The binder covers a surface of a Bacillales glutathione peroxidase where short helical segments meet several loops, offering exposed backbone, nonpolar side chains and scattered charges. All structures and effects described here come from computation, not from experiment.

Target sequence: MSNLYGFDILQNNGVIRSMADFQGKVILIVNTASKCGLTPQFEELEKLFQTYQENDFVILGFPCNQFEQQEPGTGSEAEALCRKDYGVTFPMMDKIRVNDPKPHPLYAFLKEAQPFQGFDASNITGRMLKQMVKDKYPHLVTGNDIKWNFTKFLVDREGHVVRRFEPETPANEMEEAITELL

Starting binder: SDEDWEELEEIRQELIEMIEENRVNDNRLWRDVYERLERVFQRVRDDPEVLERLMRVFRMWMMARQFSR

Modelled complex:
């Protein structure tokens, strides 16, 4: 099973960072936006990070403008906003592309490793995403591309991508999966 | 039901006021609106007419922050 430690990511200070820097940790990878109805998920993510950071858990946030242009600023502005408005203390990276054209190689790997398996329409967010993708983004209905802001990938301590969570997945379900890997 | 329609109209009006007053970044108010919409959803998800109205209000909620400052 391939791991993700061969990929590089960019910090907002211009420093290229290897994913191998996070070797041995459980990693939750999240594409984010600062102008989305779901942006308050930063608070839930920060709570998860604070609860488990001492157990070798990290969250990596990747601002992305590909979903209704809800991340219009720079990566530095996105980082500053989530820290100021939501108290985020986990690492936030430079803006990234997650889908065509020119997705970052890390995201090409993530999507292949953990395919899209549908939205959970039992809550209003999942119901809306399912309808919105079908109605407004028919090219995303099939395939493994990222469907919306706040999609997550869970990575085990050996760097293998083991879960994908669509934006509507409740924090307690993610927490359960995280703790199984710690 | 008529009570669900009335509640959705109240929520819609509150969202309009939040947008006009640039309060969409108040996370407590925002989460409050989400929770009310979720509760209505659980009651009406098998009622196509009311559900359609709910989804329009929820889309408004989903999209409103892109216009905040």
């Amino acid at each position: 099973m391939s791991n993700l430690y061969g990929f590089d990511i960019l910090q907002n200070n211009g420093v290229i960072r290897s994913m191998a820097d996070f070797q041995g940790k459980v990693i939750l990878i999240v594409n984010t936006a600062s102008k989305c109805g779901l942006t308050p998920q930063f608070e839930e993510l920060e709570k998860l990070f604070q609860t488990y950071q001492e157990n070798d858990f990290v969250i990596l946030g990747f601002p992305c403008n590909q979903f209704e242009q809800q991340e219009p600023g720079t990566g530095s502005e996105a980082e500053a906003l989530c820290r100021k408005d939501y108290g985020v203390t986990f690492p936030m990276m430079d803006k990234i592309r997650v889908n065509d054209p020119k997705p970052h190689p890390l995201y090409a790997f993530l999507k292949e490793a953990q395919p899209f398996q549908g939205f959970d329409a039992s809550n209003i967010t999942g119901r809306m995403l399912k309808q919105m993708v079908k109605d407004k983004y028919p090219h995303l209905v099939t395939g493994n591309d990222i469907k919306w802001n706040f999609t997550k990938f869970l990575v085990d301590r050996e760097g293998h991508v083991v879960r994908r969570f669509e934006p509507e997945t409740p924090a307690n379900e993610m927490e359960e999966a995280i703790t199984e890997l710690l | 039901s008529d009570e669900d329609w009335e509640e959705l109209e109240e929520i819609r009006q509150e969202l309009i006021e939040m947008i006009e007053e640039n309060r969409v970044n108040d996370n407590r108010l925002w989460r409050d609106v989400y929770e009310r919409l979720e509760r209505v959803f659980q009651r009406v998800r098998d009622d196509p007419e009311v559900l359609e109205r709910l989804m329009r209000v929820f889309r408004m909620w989903m999209m409103a922050r892109q216009f905040s400052r």

The binder's second helix runs past target G37, P40 and S122–T125, while its third reaches target M128, K35–L38, E68 and W148. Each mutant is made from, and compared with, the template, meaning the best design up to that point. Mutations always refer to the binder.

L37W enlarges a second-helix leucine that only grazes target I124. The mutant is predicted to impair binding severely. Tryptophan makes no better contact, while binder W30 loses its hydrogen bond to target G37, W61 leaves that glycine, and R59 trades target M128 for D135. The bulky ring may disturb how the helices sit.

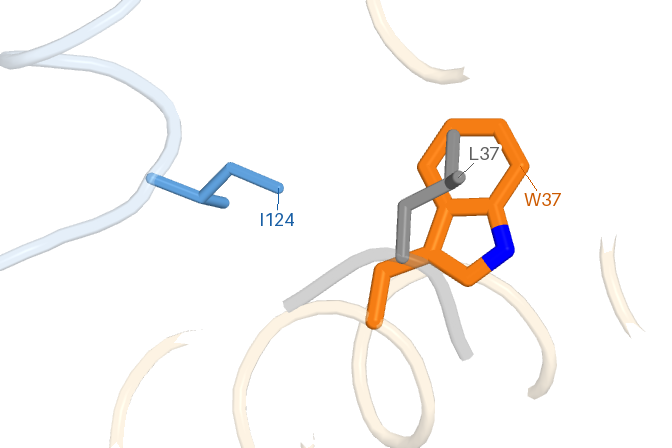
L37W beside target I124, with the old side chain gray, the new one orange and target residues blue. Each close-up shows one of several predicted models, with close polar atoms joined by dashes; a bond that most other predictions lack is treated as absent in the text.

N27S+L37V+E38R alters three second-helix positions: N27 hydrogen-bonds to target E43 and Y86, L37 skims I124, and E38 lies against N123 and I124, bonding to the latter's backbone. This mutant is predicted to bind less avidly than the template. Serine scarcely reaches its partners, valine remains peripheral, and arginine forfeits the backbone bond. Binder Y34 and Q42 also lose hydrogen bonds. Polar losses plausibly explain the decline, though no single mutation can be blamed.

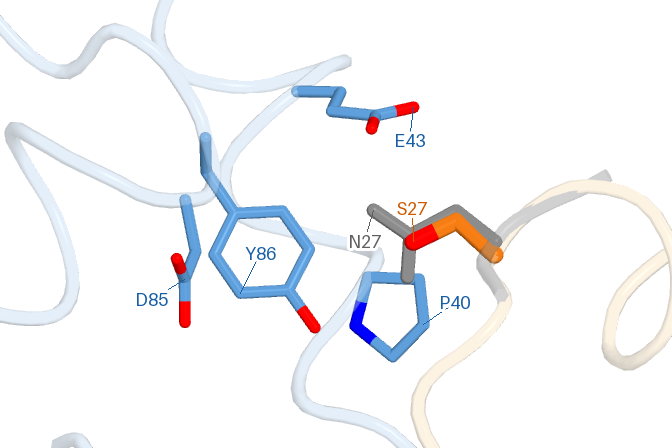
N27S with target P40, E43, D85 and Y86.

F41Y adds a hydroxyl to a second-helix ring resting against target S122, N123, I124 and R127. Benchmarked against the template, it ranks higher for predicted binding. Tyrosine keeps most of those contacts and hydrogen-bonds to the backbone of target A121, as binder R45 now does too. The hydroxyl probably satisfies an exposed backbone group without sacrificing aromatic packing. F41Y enters the template.

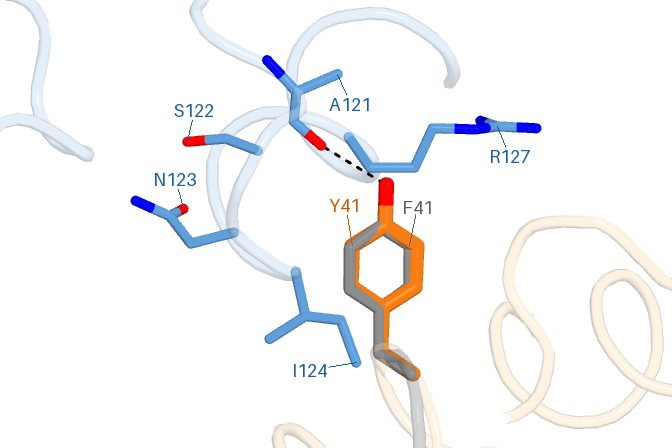
F41Y with target A121, S122, N123, I124 and R127.

W30F+R31M changes neighbors early in the second helix. W30 covers target G37 and P40 and bonds to the G37 backbone; R31, initially paired with target E43 and E44, has no stable contact in this template. Together the mutations improve modelled binding. Phenylalanine stays against G37 without the hydrogen bond, and methionine meets P40. Nonpolar side chains seem to suit this glycine and proline patch, although the two contributions are not separated. Both are carried forward.

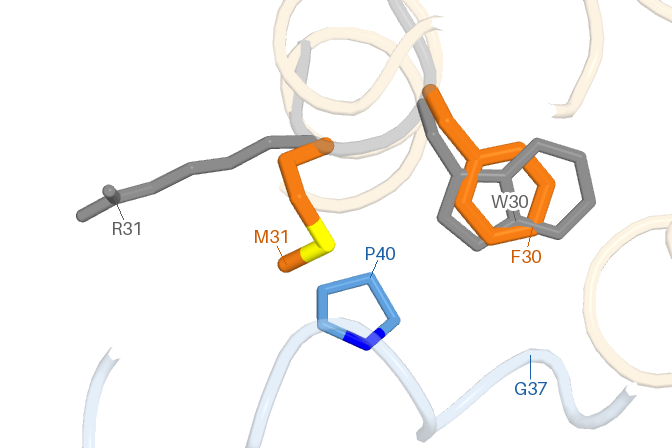
W30F+R31M with target G37 and P40.

E10R+R59Y+R65M spans two helices. E10, in the first, has no lasting target contact. In the third, R59 leans on target M128, and R65 lies along K35, C36 and P40 while hydrogen-bonding to Y86. The mutant is expected to bind more avidly than the template. R10 remains unengaged, Y59 reaches target M128, M132 and K136, and M65 retains the packing without the hydrogen bond. Wider coverage of the target's methionines is a plausible, unisolated cause. All three mutations are kept.

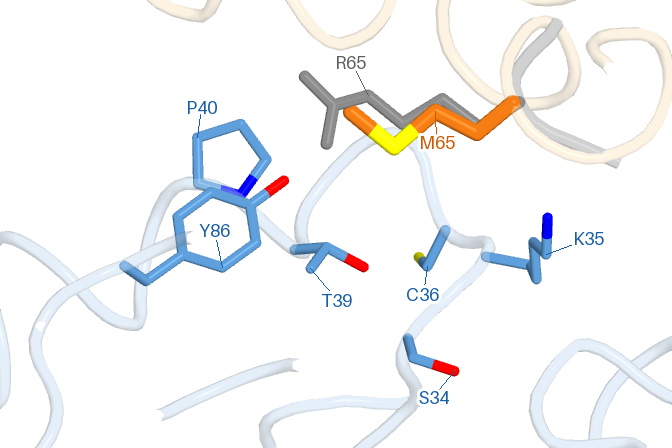
R65M with target S34, K35, C36, T39, P40 and Y86.

L54I moves the branch point of a third-helix side chain that contacts target I124. It ranks below the template for computed binding. Isoleucine still meets I124, but binder R45 loses its bond to target A121. A different shape here may subtly shift the fit against that loop.

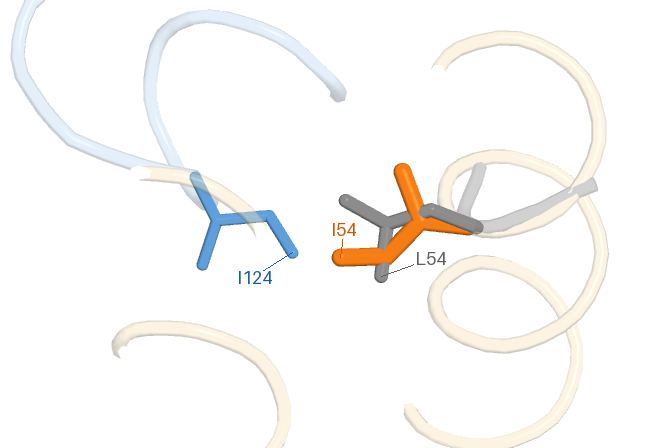
L54I beside target I124.

Y34K replaces a second-helix tyrosine that rests on target I124 and hydrogen-bonds to T125. Predicted binding is essentially unmoved, and the template stays. Lysine merely brushes T125. The contacts do not explain this tolerance, which suggests that the tyrosine contributes less than its interactions imply.

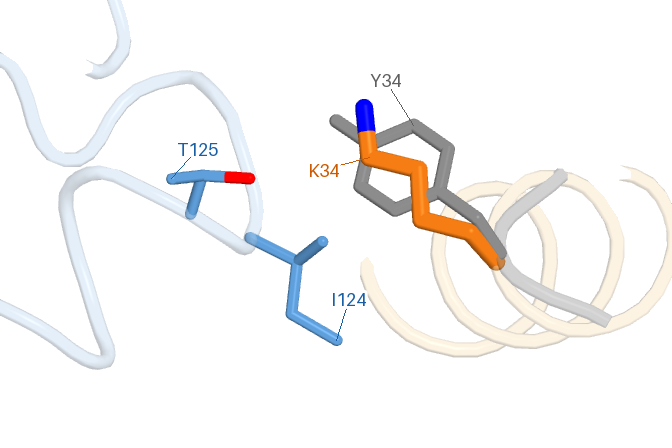
Y34K with target I124 and T125.

L37F+Q66R alters the leucine bordering target I124 and a third-helix glutamine that hydrogen-bonds to target Q70 and the E68 backbone. The mutant is predicted to bind more weakly than the template. Phenylalanine now engages I124, and arginine gains a salt bridge to E68 but drops the Q70 hydrogen bond. Meanwhile, binder F30, M31 and E38 lose packing contacts. As with L37W, a ring at position 37 may unsettle the second helix, but Q66R could also be responsible.

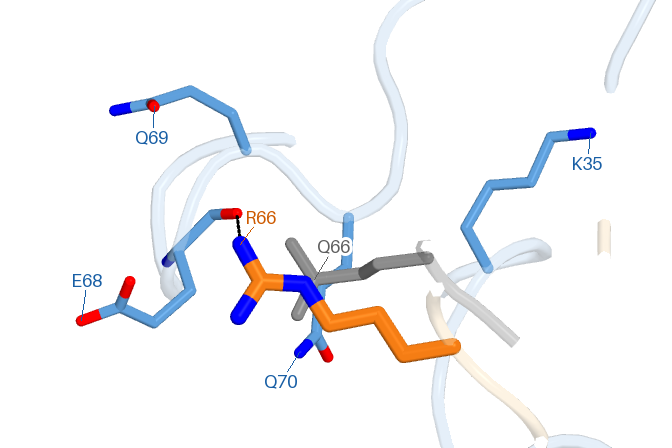
Q66R with target K35, E68, Q69 and Q70.

L51Q makes a third-helix position polar; the leucine only skims target R127. Against the template, it ranks lower for predicted binding. Glutamine is equally peripheral, yet the bond from binder R45 to target A121 disappears. Leucine may therefore help by supporting the binder's own packing.

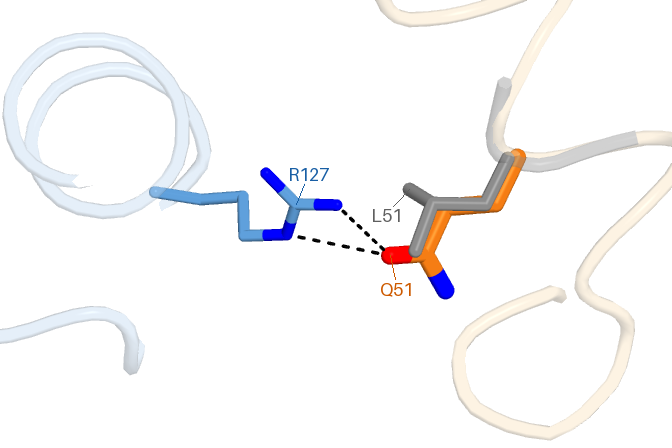
L51Q beside target R127.

E38K+M62K introduces two lysines. E38 holds target N123 and I124, while third-helix M62 nestles among target L38, M128 and W148 and shares a backbone hydrogen bond with G37. The pair is predicted to damage binding severely. No reliable bound arrangement emerges, so new contacts cannot be assigned. Burying a charge at position 62 and removing the carboxylate at 38 are both credible causes.

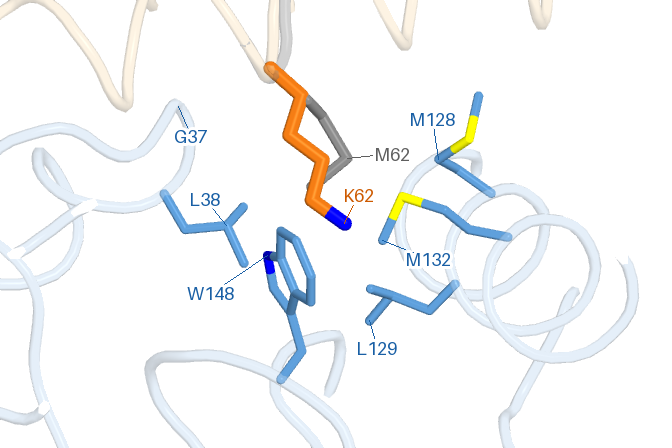
M62K, laid onto the template's pose, with target G37, L38, M128, L129, M132 and W148.

E38M+Y59F removes the glutamate bonded to the target I124 backbone and the hydroxyl of the ring spanning target M128, M132 and K136. This mutant is expected to bind far less avidly than the template. Again, its placement on the target is uncertain. Loss of E38, shared with two earlier weakened mutants, is the likelier cause, since a carboxylate can accept a backbone amide's hydrogen bond. Y59F is not excluded.

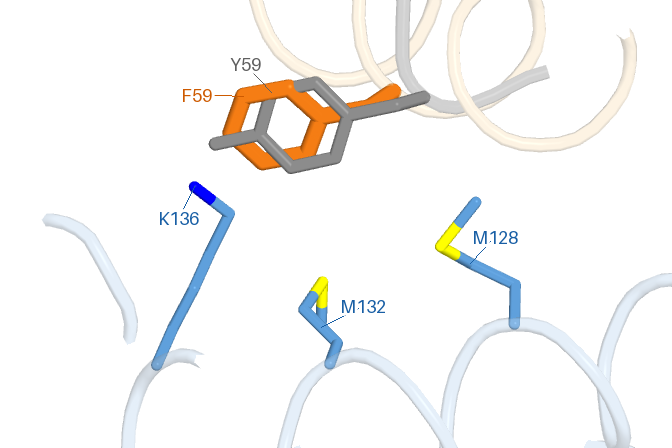
Y59F, laid onto the template's pose, with target M128, M132 and K136.

M65R restores the starting residue where methionine lies along target K35, C36 and P40. It ranks level with the template for modelled binding and is not adopted. Arginine gives up P40 but hydrogen-bonds to target T39 and Y86, apparently an even exchange. The earlier gain from E10R+R59Y+R65M thus probably owes little to position 65.

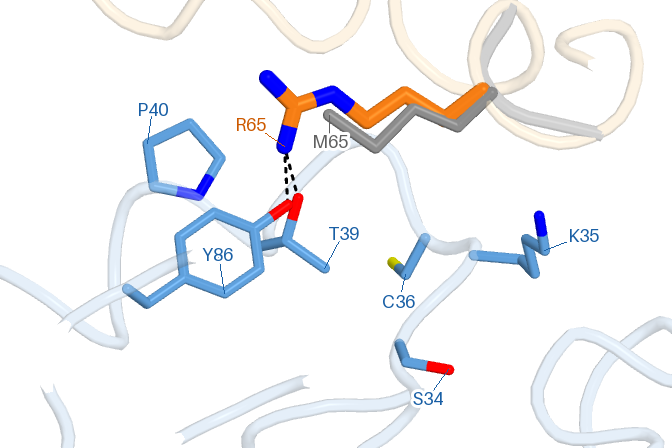
M65R with target S34, K35, C36, T39, P40 and Y86.

M55F places a ring in the third helix, where methionine touches target I124, R127 and M128. Computed binding hardly changes, so methionine stays. Phenylalanine contacts target M128 and Q131 instead, and neighboring binder residues both gain and lose contacts. These rearrangements appear to cancel.

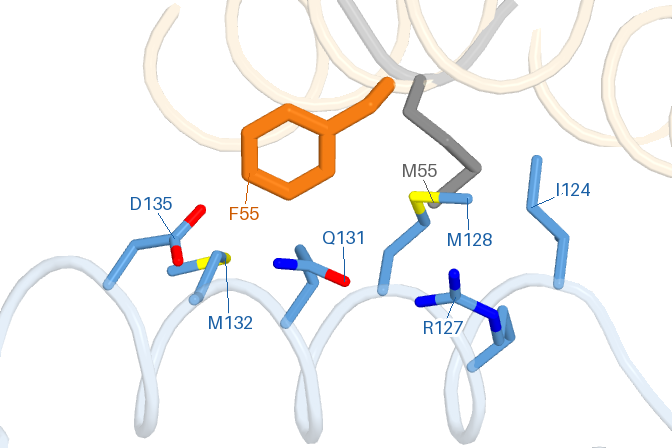
M55F with target I124, R127, M128, Q131, M132 and D135.

M65F substitutes an aromatic for the methionine against target K35, C36 and P40. The mutant is expected to bind about as well as the template, which is retained. The ring keeps K35 and C36 and exchanges P40 for G37. Covering this loop seems possible with quite different large side chains.

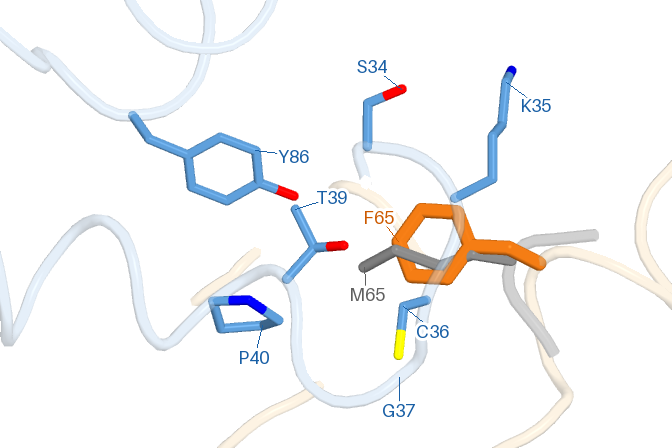
M65F with target S34, K35, C36, G37, T39, P40 and Y86.

M31V shortens the second-helix side chain that meets target P40. It ranks equally with the template for predicted binding and is not kept. Valine still reaches the proline, suggesting that a small nonpolar contact suffices.

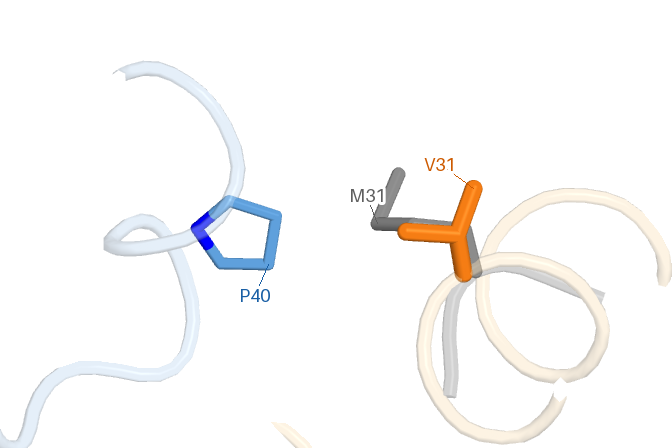
M31V beside target P40.

L54M puts an unbranched side chain in place of the leucine against target I124. It is predicted to weaken binding greatly. Methionine preserves that contact, but binder M62 parts from target W148, a change that hardly explains so large an effect. Together with L54I, this points to a need for leucine's particular shape.

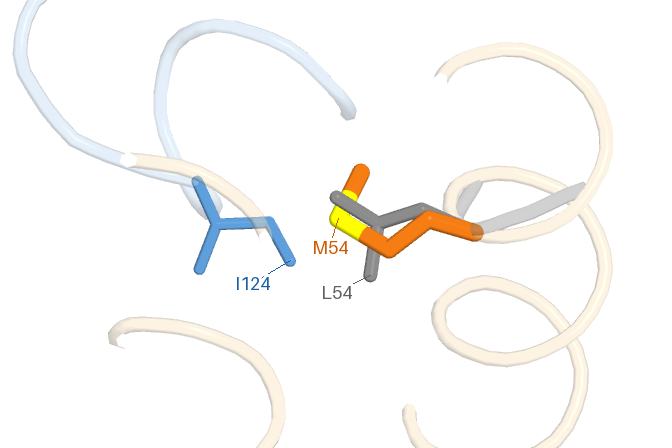
L54M beside target I124.

The best design overall carries E10R+W30F+R31M+F41Y+R59Y+R65M. Its interface is modelled with confidence, and its predicted binding far exceeds that of the starting design.

Final binder: SDEDWEELERIRQELIEMIEENRVNDNRLFMDVYERLERVYQRVRDDPEVLERLMRVFYMWMMAMQFSR

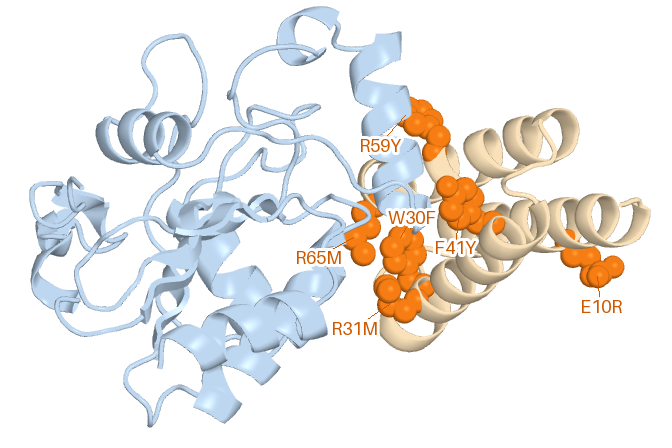
The final complex, with the target pale blue, the binder pale orange and side chains differing from the start as orange spheres.

For this target, the predictions favor nonpolar coverage of I124, M128 and the G37–P40 patch, edged by hydrogen bonds to the A121–I124 backbone. The clearest individual preferences are binder Y41, whose hydroxyl reaches target A121, and L54, fitted against target I124. With less certainty, because they were changed only in combinations, the models favor binder E38 at the I124 backbone, M62 in the hydrophobic pocket by target W148, Y59 across the target's methionines, and nonpolar residues at positions 30 and 31. Binder F58 also covers target I124 and M128 but is untested.

Binder positions 34, 55 and 65 tolerate the alternatives tried, and position 31 accepts valine. The predictions argue against bulky rings at binder position 37, a polar residue at 51, isoleucine or methionine at 54, and, tentatively, losing the carboxylate at 38 or placing a charge at 62.